The target is the growth inhibitor PemK from Arcobacteraceae. Its binding site is a patch of strands and flanking loops, where hydrophobic side chains lie beside several aspartates.

Target sequence: MNILQYNIYTFNSENSEEMIYAVVLSPNEMNEVLKTVIVAPLCNQCDITPTTFLIDDITRVRLDQITTIEKINVDNYIAKINDSQIQKIKNTLDEMLIK

Starting nanobody: QVQLQESGGGLVQPGGSLRLSCAASGSISSRTVRGWYRQAPGKQRELVAAIASDDRTQYADSVKGRFTISRDNAKNTVYLQMNSLKPEDTAVYYCTADEFSRMTRYWGQGTQVTVSS

Here is the predicted structure of the unmutated complex.
């Protein structure tokens, strides 16, 4: 499966009863070559903070919970996020990690 | 609660065709991803095909070019057209609905597909 930056996928977890929903943050050059991808998990019930914010009406991305998942665990494509939310993710990562 | 019911499974000879249907009842949002998984005896369950709410499709490599997923939103039904069936396609086929707004996957009860002479 082609795993693309800023798309949302489900991933299998070691707890096989629950799927991980996550947006891919790693660039496609890494996604093509490495065994892993870097993701931010999604949630519906977590608090809004400067690093956790809405990407649609109810779904939030947790940028403070960035993690690495093996590509073999990818399950399915769900959706892609829009350009304005991509820009907000980029700006937030800049503030958290670069500046 | 969402309930899913598969139909259309059965016994077919190699090279034959089947069309599976999966009707959904209950509240299903427009952002639901619909799919088909299969599990053969002694094997792990695997994705066969899925269709996202934006109509992007995904297929297992083993079925590309032979299987086609489609949906009819007016009937809340997804279909899996399976052509050029092989003995390796023998499995229980489960339909799914990933209700993204609740981060929950619903499963049907499964329908048996057997490809044998």
């Amino acid at each position: 499966m082609n795993i693309l930056q800023y798309n949302i996928y489900t991933f299998n977890s070691e707890n096989s009863e629950e799927m991980i929903y996550a947006v891919v943050l790693s660039p496609n050059e890494m996604n093509e070559v490495l065994k892993t991808v870097i993701v931010a998990p999604l949630c519906n019930q977590c608090d809004i903070t400067p690093t956790t914010f809405l990407i649609d009406d109810i779904t939030r991305v947790r940028l403070d919970q960035i993690t690495t998942i093996e590509k073999i665990n990818v399950d399915n494509y769900i959706a892609k996020i829009n350009d304005s939310q991509i820009q907000k993710i980029k700006n937030t990562l800049d503030e958290m990690l670069i500046k | 609660q969402v309930q899913l019911q598969e139909s259309g499974g059965g016994l077919v000879q190699p090279g034959g065709s089947l069309r599976l249907s999966c009707a959904a009842s209950g509240s299903i949002s427009s952002r639901t991803v619909r799919g088909w998984y299969r599990q053969a005896p002694g094997k792990q369950r695997e994705l066969v095909a899925a269709i996202a709410s934006d109509d992007r499709t995904q297929y297992a490599d083993s079925v590309k070019g032979r299987f086609t997923i489609s949906r009819d939103n007016a009937k809340n039904t997804v279909y899996l057209q399976m052509n050029s069936l092989k003995p390796e396609d023998t499995a229980v086929y489960y339909c799914t609905a990933d209700e993204f707004s609740r981060m929950t996957r619903y499963w049907g009860q499964g329908t048996q597909v057997t490809v044998s002479s």

All structures are predictions, and each verdict on binding is computed from the modelled interface, not measured. Numbering is sequential along each chain, and residues not marked as PemK's or the target's belong to the nanobody.

Initially, Phe100 and Met103 in CDR3 cover target Tyr21 and Leu42, while CDR2 gathers around target Tyr77. Arg31 and Arg105 form salt bridges with target Asp56 and Asp75, respectively. This design is the first template, meaning the best design so far, from which each mutant is made and against which it is judged.

## Mutant 1

With A52Y and S101Y, predicted affinity decreases sharply. In the template, Ala52 rests against target Tyr77 and the Ser101 backbone hydrogen-bonds to target Asn44. The mutant cannot be placed reliably on PemK. Tyrosine may crowd position 52, but either mutation could be responsible.

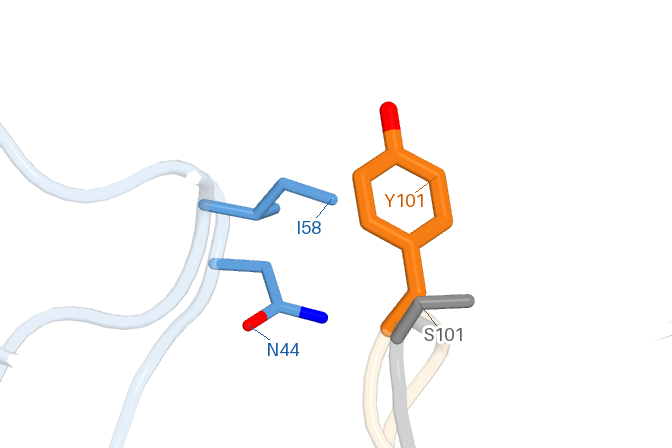
S101Y beside target Asn44 and Ile58, with the old side chain gray, the new one orange and target residues blue. Throughout, dashed lines are the polar contacts of just the one model drawn; some don't hold up in repeat predictions, and the text doesn't count them.

## Mutant 2

R31H, V33M, Q58S and F100Y together are predicted to be damaging. His31 loses the salt bridge to target Asp56, and Ser58 loses a hydrogen bond to the target Tyr77 backbone. Tyr100 trades target Leu42 for Ala79, while Met33 reaches target Asn76. The lost polar interactions may outweigh the new contacts.

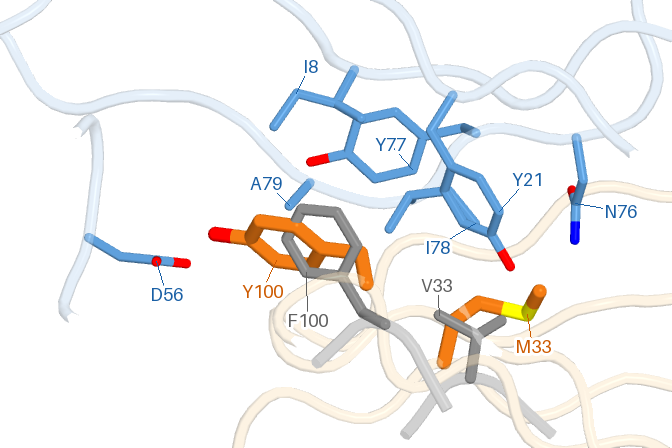
F100Y and V33M near target Ile8, Tyr21, Asn76 and Ile78.

## Mutant 3

Q58H and M103H give lower predicted affinity. His58 still meets target Met1 but no longer bonds to the target Tyr77 backbone. His103 keeps methionine's neighbours, target Tyr21, Leu42, Cys43 and Asn44, though a rigid, polar ring may suit this largely nonpolar surface less well.

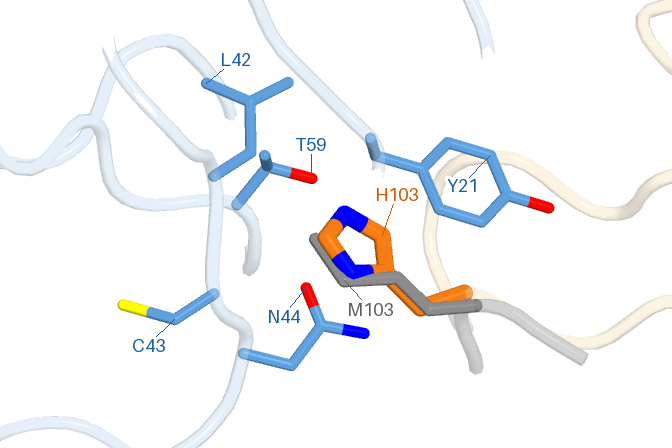
M103H against target Tyr21, Leu42, Cys43 and Asn44.

## Mutant 4

The pair D54W and M103N is predicted to be severely damaging. It removes the carboxylate that hydrogen-bonds to target Tyr77 and shortens the side chain covering target Leu42 to a polar amide. Either could matter, but the modelled complex is too uncertain to tell.

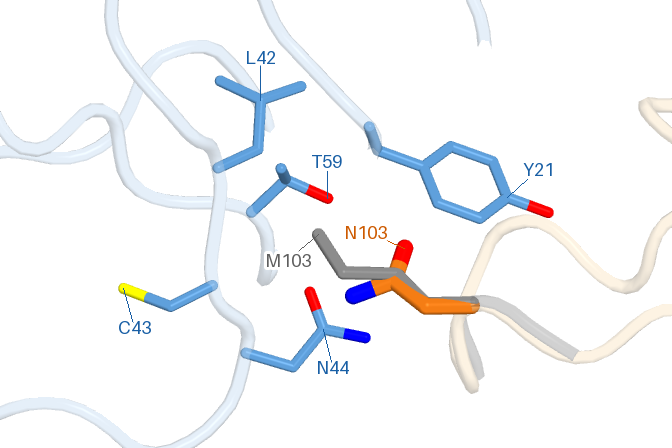
M103N overlaid on the template's pose, near target Tyr21 and Leu42.

## Mutant 5

After A52I and R102Q, predicted affinity is much lower, and no dependable binding orientation emerges. Arg102 only grazes target Asn44 in the template, so suspicion falls on the added bulk at position 52, next to target Tyr77.

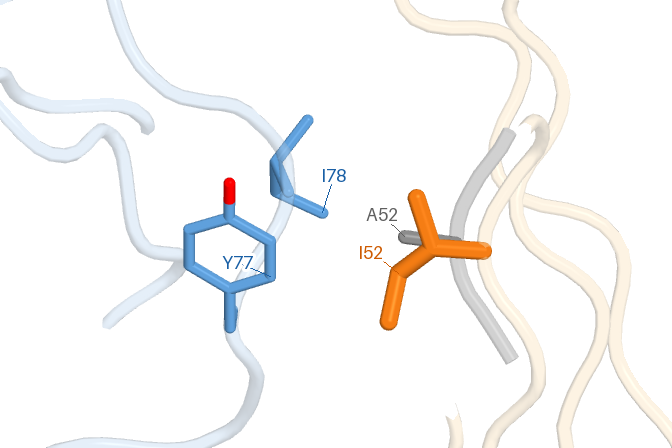
A52I beside target Tyr77 and Ile78.

## Mutant 6

Q58H with R105A is predicted to be tolerated, and the template stays. The hydrogen bond to the target Tyr77 backbone and the salt bridge to target Asp75 disappear. In possible compensation, Asp98 escapes the like charge of that aspartate and bonds to target Tyr21. Tolerance of Q58H here hints that M103H causes the decrease in mutant 3.

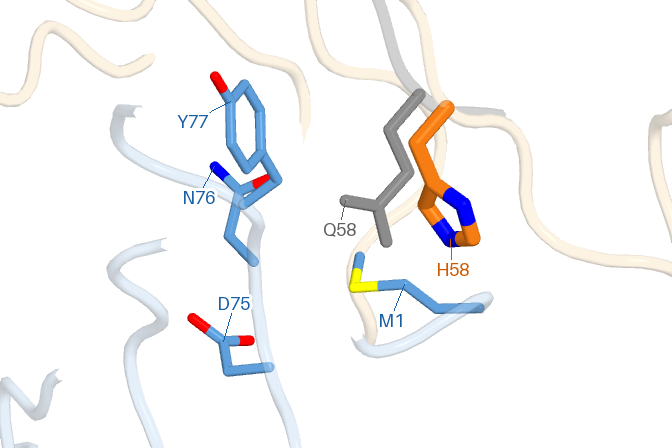
Q58H near target Met1, Asn76 and Tyr77.

## Mutant 7

Combining A52Y and M103H greatly decreases predicted affinity. The mutant has no trustworthy placement from which to read contacts. Both mutations occur in earlier unfavorable mutants, consistent with crowding near target Tyr77 and a poorer fit over target Leu42.

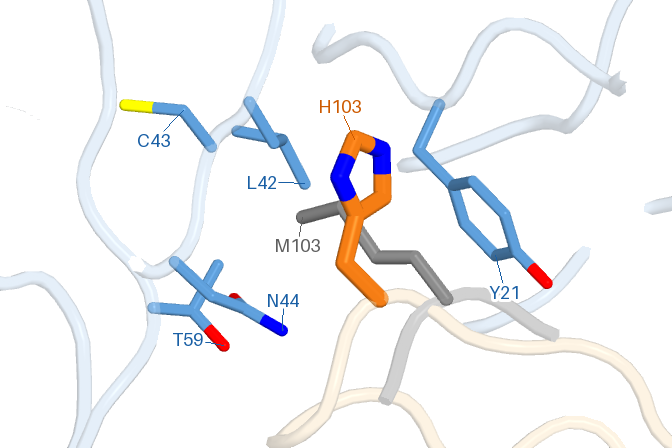
M103H with target Tyr21, Leu42 and Thr59.

## Mutant 8

With Q58N, E99D and T104V, predicted affinity increases, and this mutant becomes the template. Asn58 retains contact with target Met1 without bonding to target Tyr77, Asp99 has no stable partner, and Val104 only brushes target Tyr21. Asp98 no longer lies close to target Asp75, which may ease repulsion. That also happens in mutant 6, however, so the contacts do not fully explain the gain.

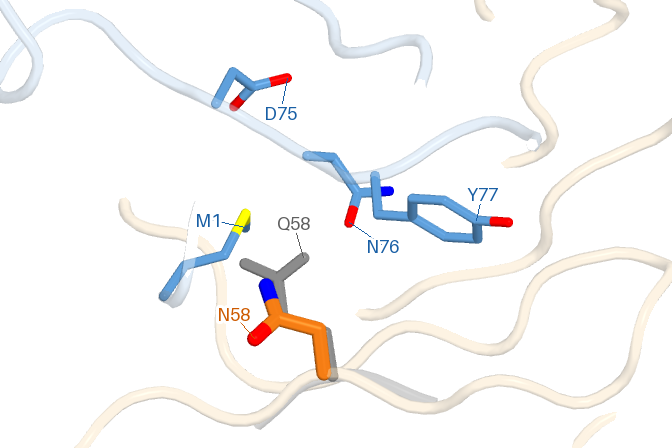
Q58N near target Met1, Asn76 and Tyr77.

## Mutant 9

V33A, R56I, S101R and M103L are predicted to be advantageous, and all are carried forward. Where serine offered a backbone hydrogen bond, Arg101 forms salt bridges with target Asp56 and Asp57. Leu103 preserves methionine's contacts, while Ala33 and Ile56 stay against target Ile78 and Tyr77, respectively. Ser53 gains hydrogen bonds to the target Ile78 backbone, suggesting that CDR2 settles closer. No single mutation can be credited.

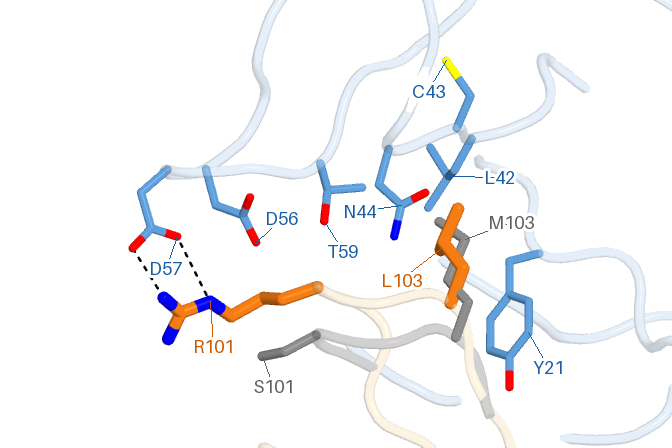
M103L and S101R with target Tyr21, Leu42, Asp56 and Asp57.

## Mutant 10

T32A and F100L yield higher predicted affinity, and both join the template. Position 32 makes no lasting contact before or after. Leu100 keeps target Ile8 and Ile78 and a backbone bond to target Thr59, giving up target Asp56 and Ala79 for Tyr21. Leucine may fit this hydrophobic patch more comfortably than a ring, although an indirect effect of Ala32 remains possible.

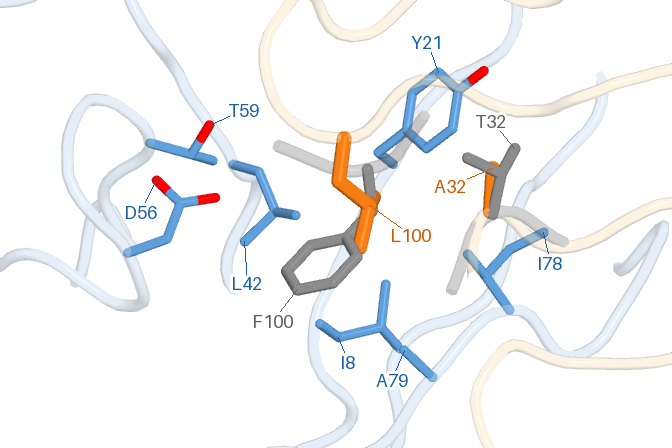
F100L and T32A, shown with target Ile8, Tyr21, Thr59 and Ile78.

## Mutant 11

Together, A50I, I56F, N58D and L103D are predicted to be highly damaging. Ile50 meets target Asn76, Phe56 remains against target Tyr77, and Asp58 has no steady partner. Tyr37 shifts its hydrogen bond from target Asp75 to Asn76. Asp103 bonds to the target Asn44 backbone but presses a charge against target Leu42, where shedding water is probably costly.

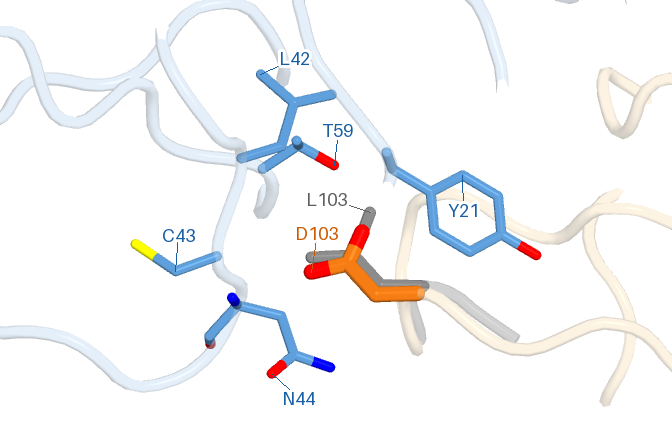
L103D against target Tyr21, Leu42, Cys43 and Asn44.

## Mutant 12

S30G, I56T, T57I and V104T leave predicted affinity essentially unchanged and are not retained. Positions 30 and 57 make no persistent contact, and Thr56 still touches target Tyr77. Position 104 bonds to target Tyr21 through its backbone, which either side chain allows.

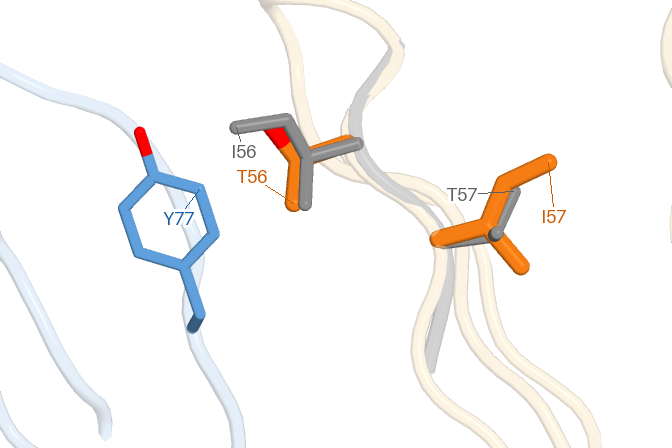
I56T and T57I, shown with target Tyr77.

## Mutant 13

With D98G, R102H and L103R, predicted affinity decreases steeply. Glycine removes the Asp98 side chain that engages target Tyr21 and Ile78, and arginine brings a long, charged group to leucine's nonpolar seat. These are only plausible causes, since the mutant's position on PemK is unresolved.

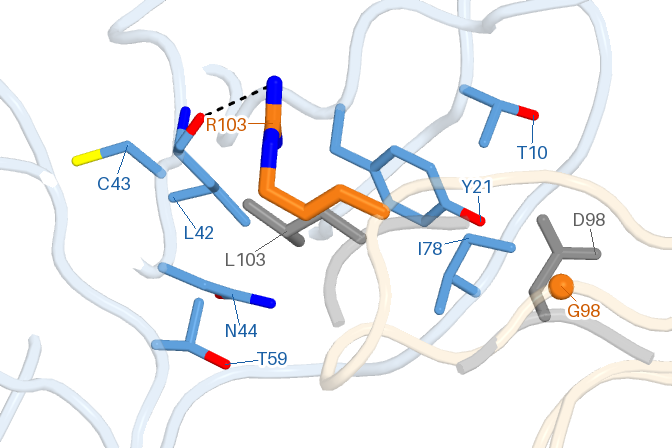
L103R and D98G near target Tyr21, Leu42 and Ile78.

## Mutant 14

For N58Q, R101A and L103Q, predicted affinity is lower. Gln58 gains a hydrogen bond to target Asn76, but Ala101 loses the salt bridge to target Asp57. Gln103 bonds to the target Cys43 backbone while withdrawing from target Asn44 and Thr59, and Leu100 loses its backbone bond to that threonine. The new hydrogen bonds apparently cannot offset a looser CDR3.

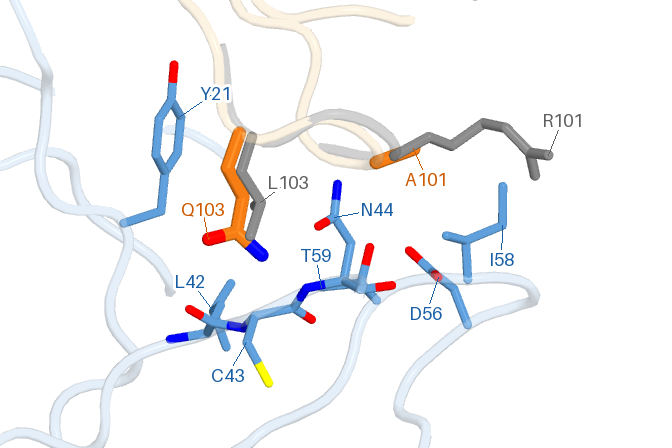
L103Q and R101A near target Cys43, Asn44, Ile58 and Thr59.

## Mutant 15

A52V, D54E, D98Q and L100Y are predicted to be strongly damaging. Glu54 loses target Tyr77, and Gln98 leaves target Tyr21 for Asn76. Val52 keeps its neighbours, yet Ser53 loses its bonds to target Ile78, perhaps because valine displaces CDR2. Tyr100 adds a hydrogen bond to target Asp56 without rescuing the combination.

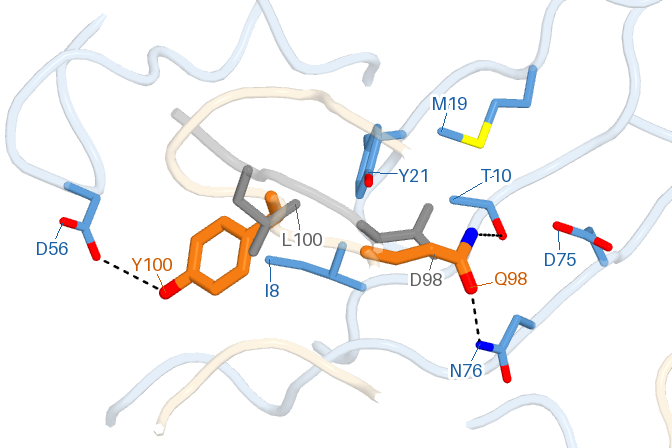
L100Y and D98Q with target Tyr21, Asp56 and Asn76.

## Mutant 16

S53T and R101Y are predicted to be tolerated, with no gain to change the template. Thr53 preserves the bonds to the target Ile78 backbone and also reaches target Ala79. Tyr101 keeps its backbone bond to target Asn44 and contact with target Ile58. The lost salt bridge to target Asp57 therefore seems dispensable, at least alongside Thr53.

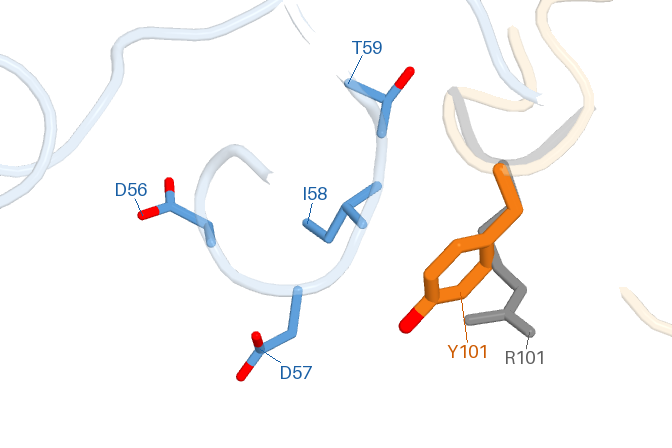
R101Y beside target Asp56, Asp57 and Ile58.

## Mutant 17

S53F, L103Q and R105V produce far lower predicted affinity. Phe53 keeps the backbone pairing with target Ile78 but lacks serine's hydrogen-bonding hydroxyl. Gln103 again loses target Asn44 and Thr59. Val105 still touches target Met19 but forfeits the polar interactions with target Thr10, Tyr21 and Asp75. These losses probably accumulate.

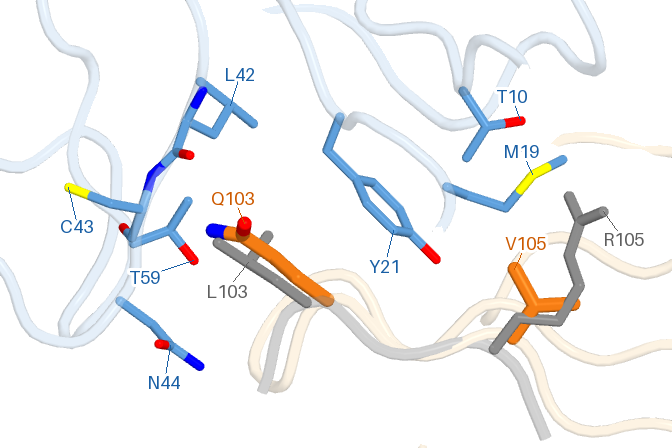
L103Q and R105V near target Thr10, Met19, Tyr21 and Leu42.

## What PemK asks of a binder

The best design is mutant 10, which carries T32A, V33A, R56I, Q58N, E99D, F100L, S101R, M103L and T104V. Its interface is confidently modelled, and its predicted affinity is far higher than that of the starting nanobody.

Final sequence: QVQLQESGGGLVQPGGSLRLSCAASGSISSRAARGWYRQAPGKQRELVAAIASDDITNYADSVKGRFTISRDNAKNTVYLQMNSLKPEDTAVYYCTADDLRRLVRYWGQGTQVTVSS

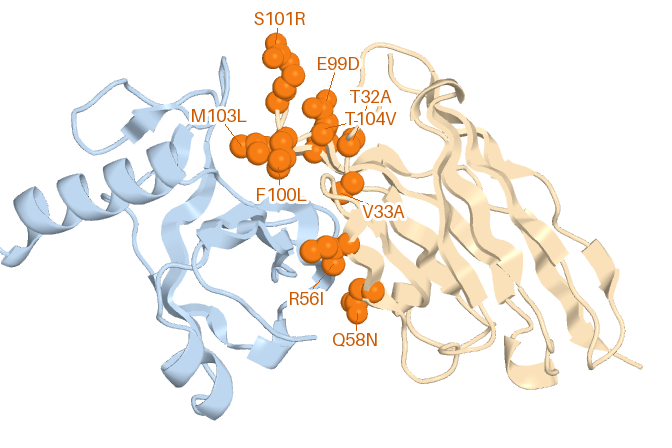
The final complex, with PemK pale blue, the nanobody pale orange and side chains that differ from the start as orange spheres.

Because every mutant combines mutations, preferences at single positions are inferences. In CDR3, the predictions favor aliphatic side chains: Leu100 against target Ile8, Tyr21 and Ile78, and Leu103 over target Tyr21, Leu42 and Cys43. Around them, Asp98 hydrogen-bonds to target Tyr21, and the loop backbone bonds to target Tyr21, Asn44 and Thr59. Arg101 and Arg105 complement target Asp57 and Asp75, although each is replaceable in one tested combination.

In CDR2, the predictions favor a small alanine at 52, a hydroxyl at 53 for the target Ile78 backbone, and aspartate at 54 for target Tyr77. Position 56 accepts isoleucine or threonine. The main things to avoid are added bulk at 52 and polar or charged side chains at 103, since every mutant with either has lower predicted affinity, even when it gains a hydrogen bond.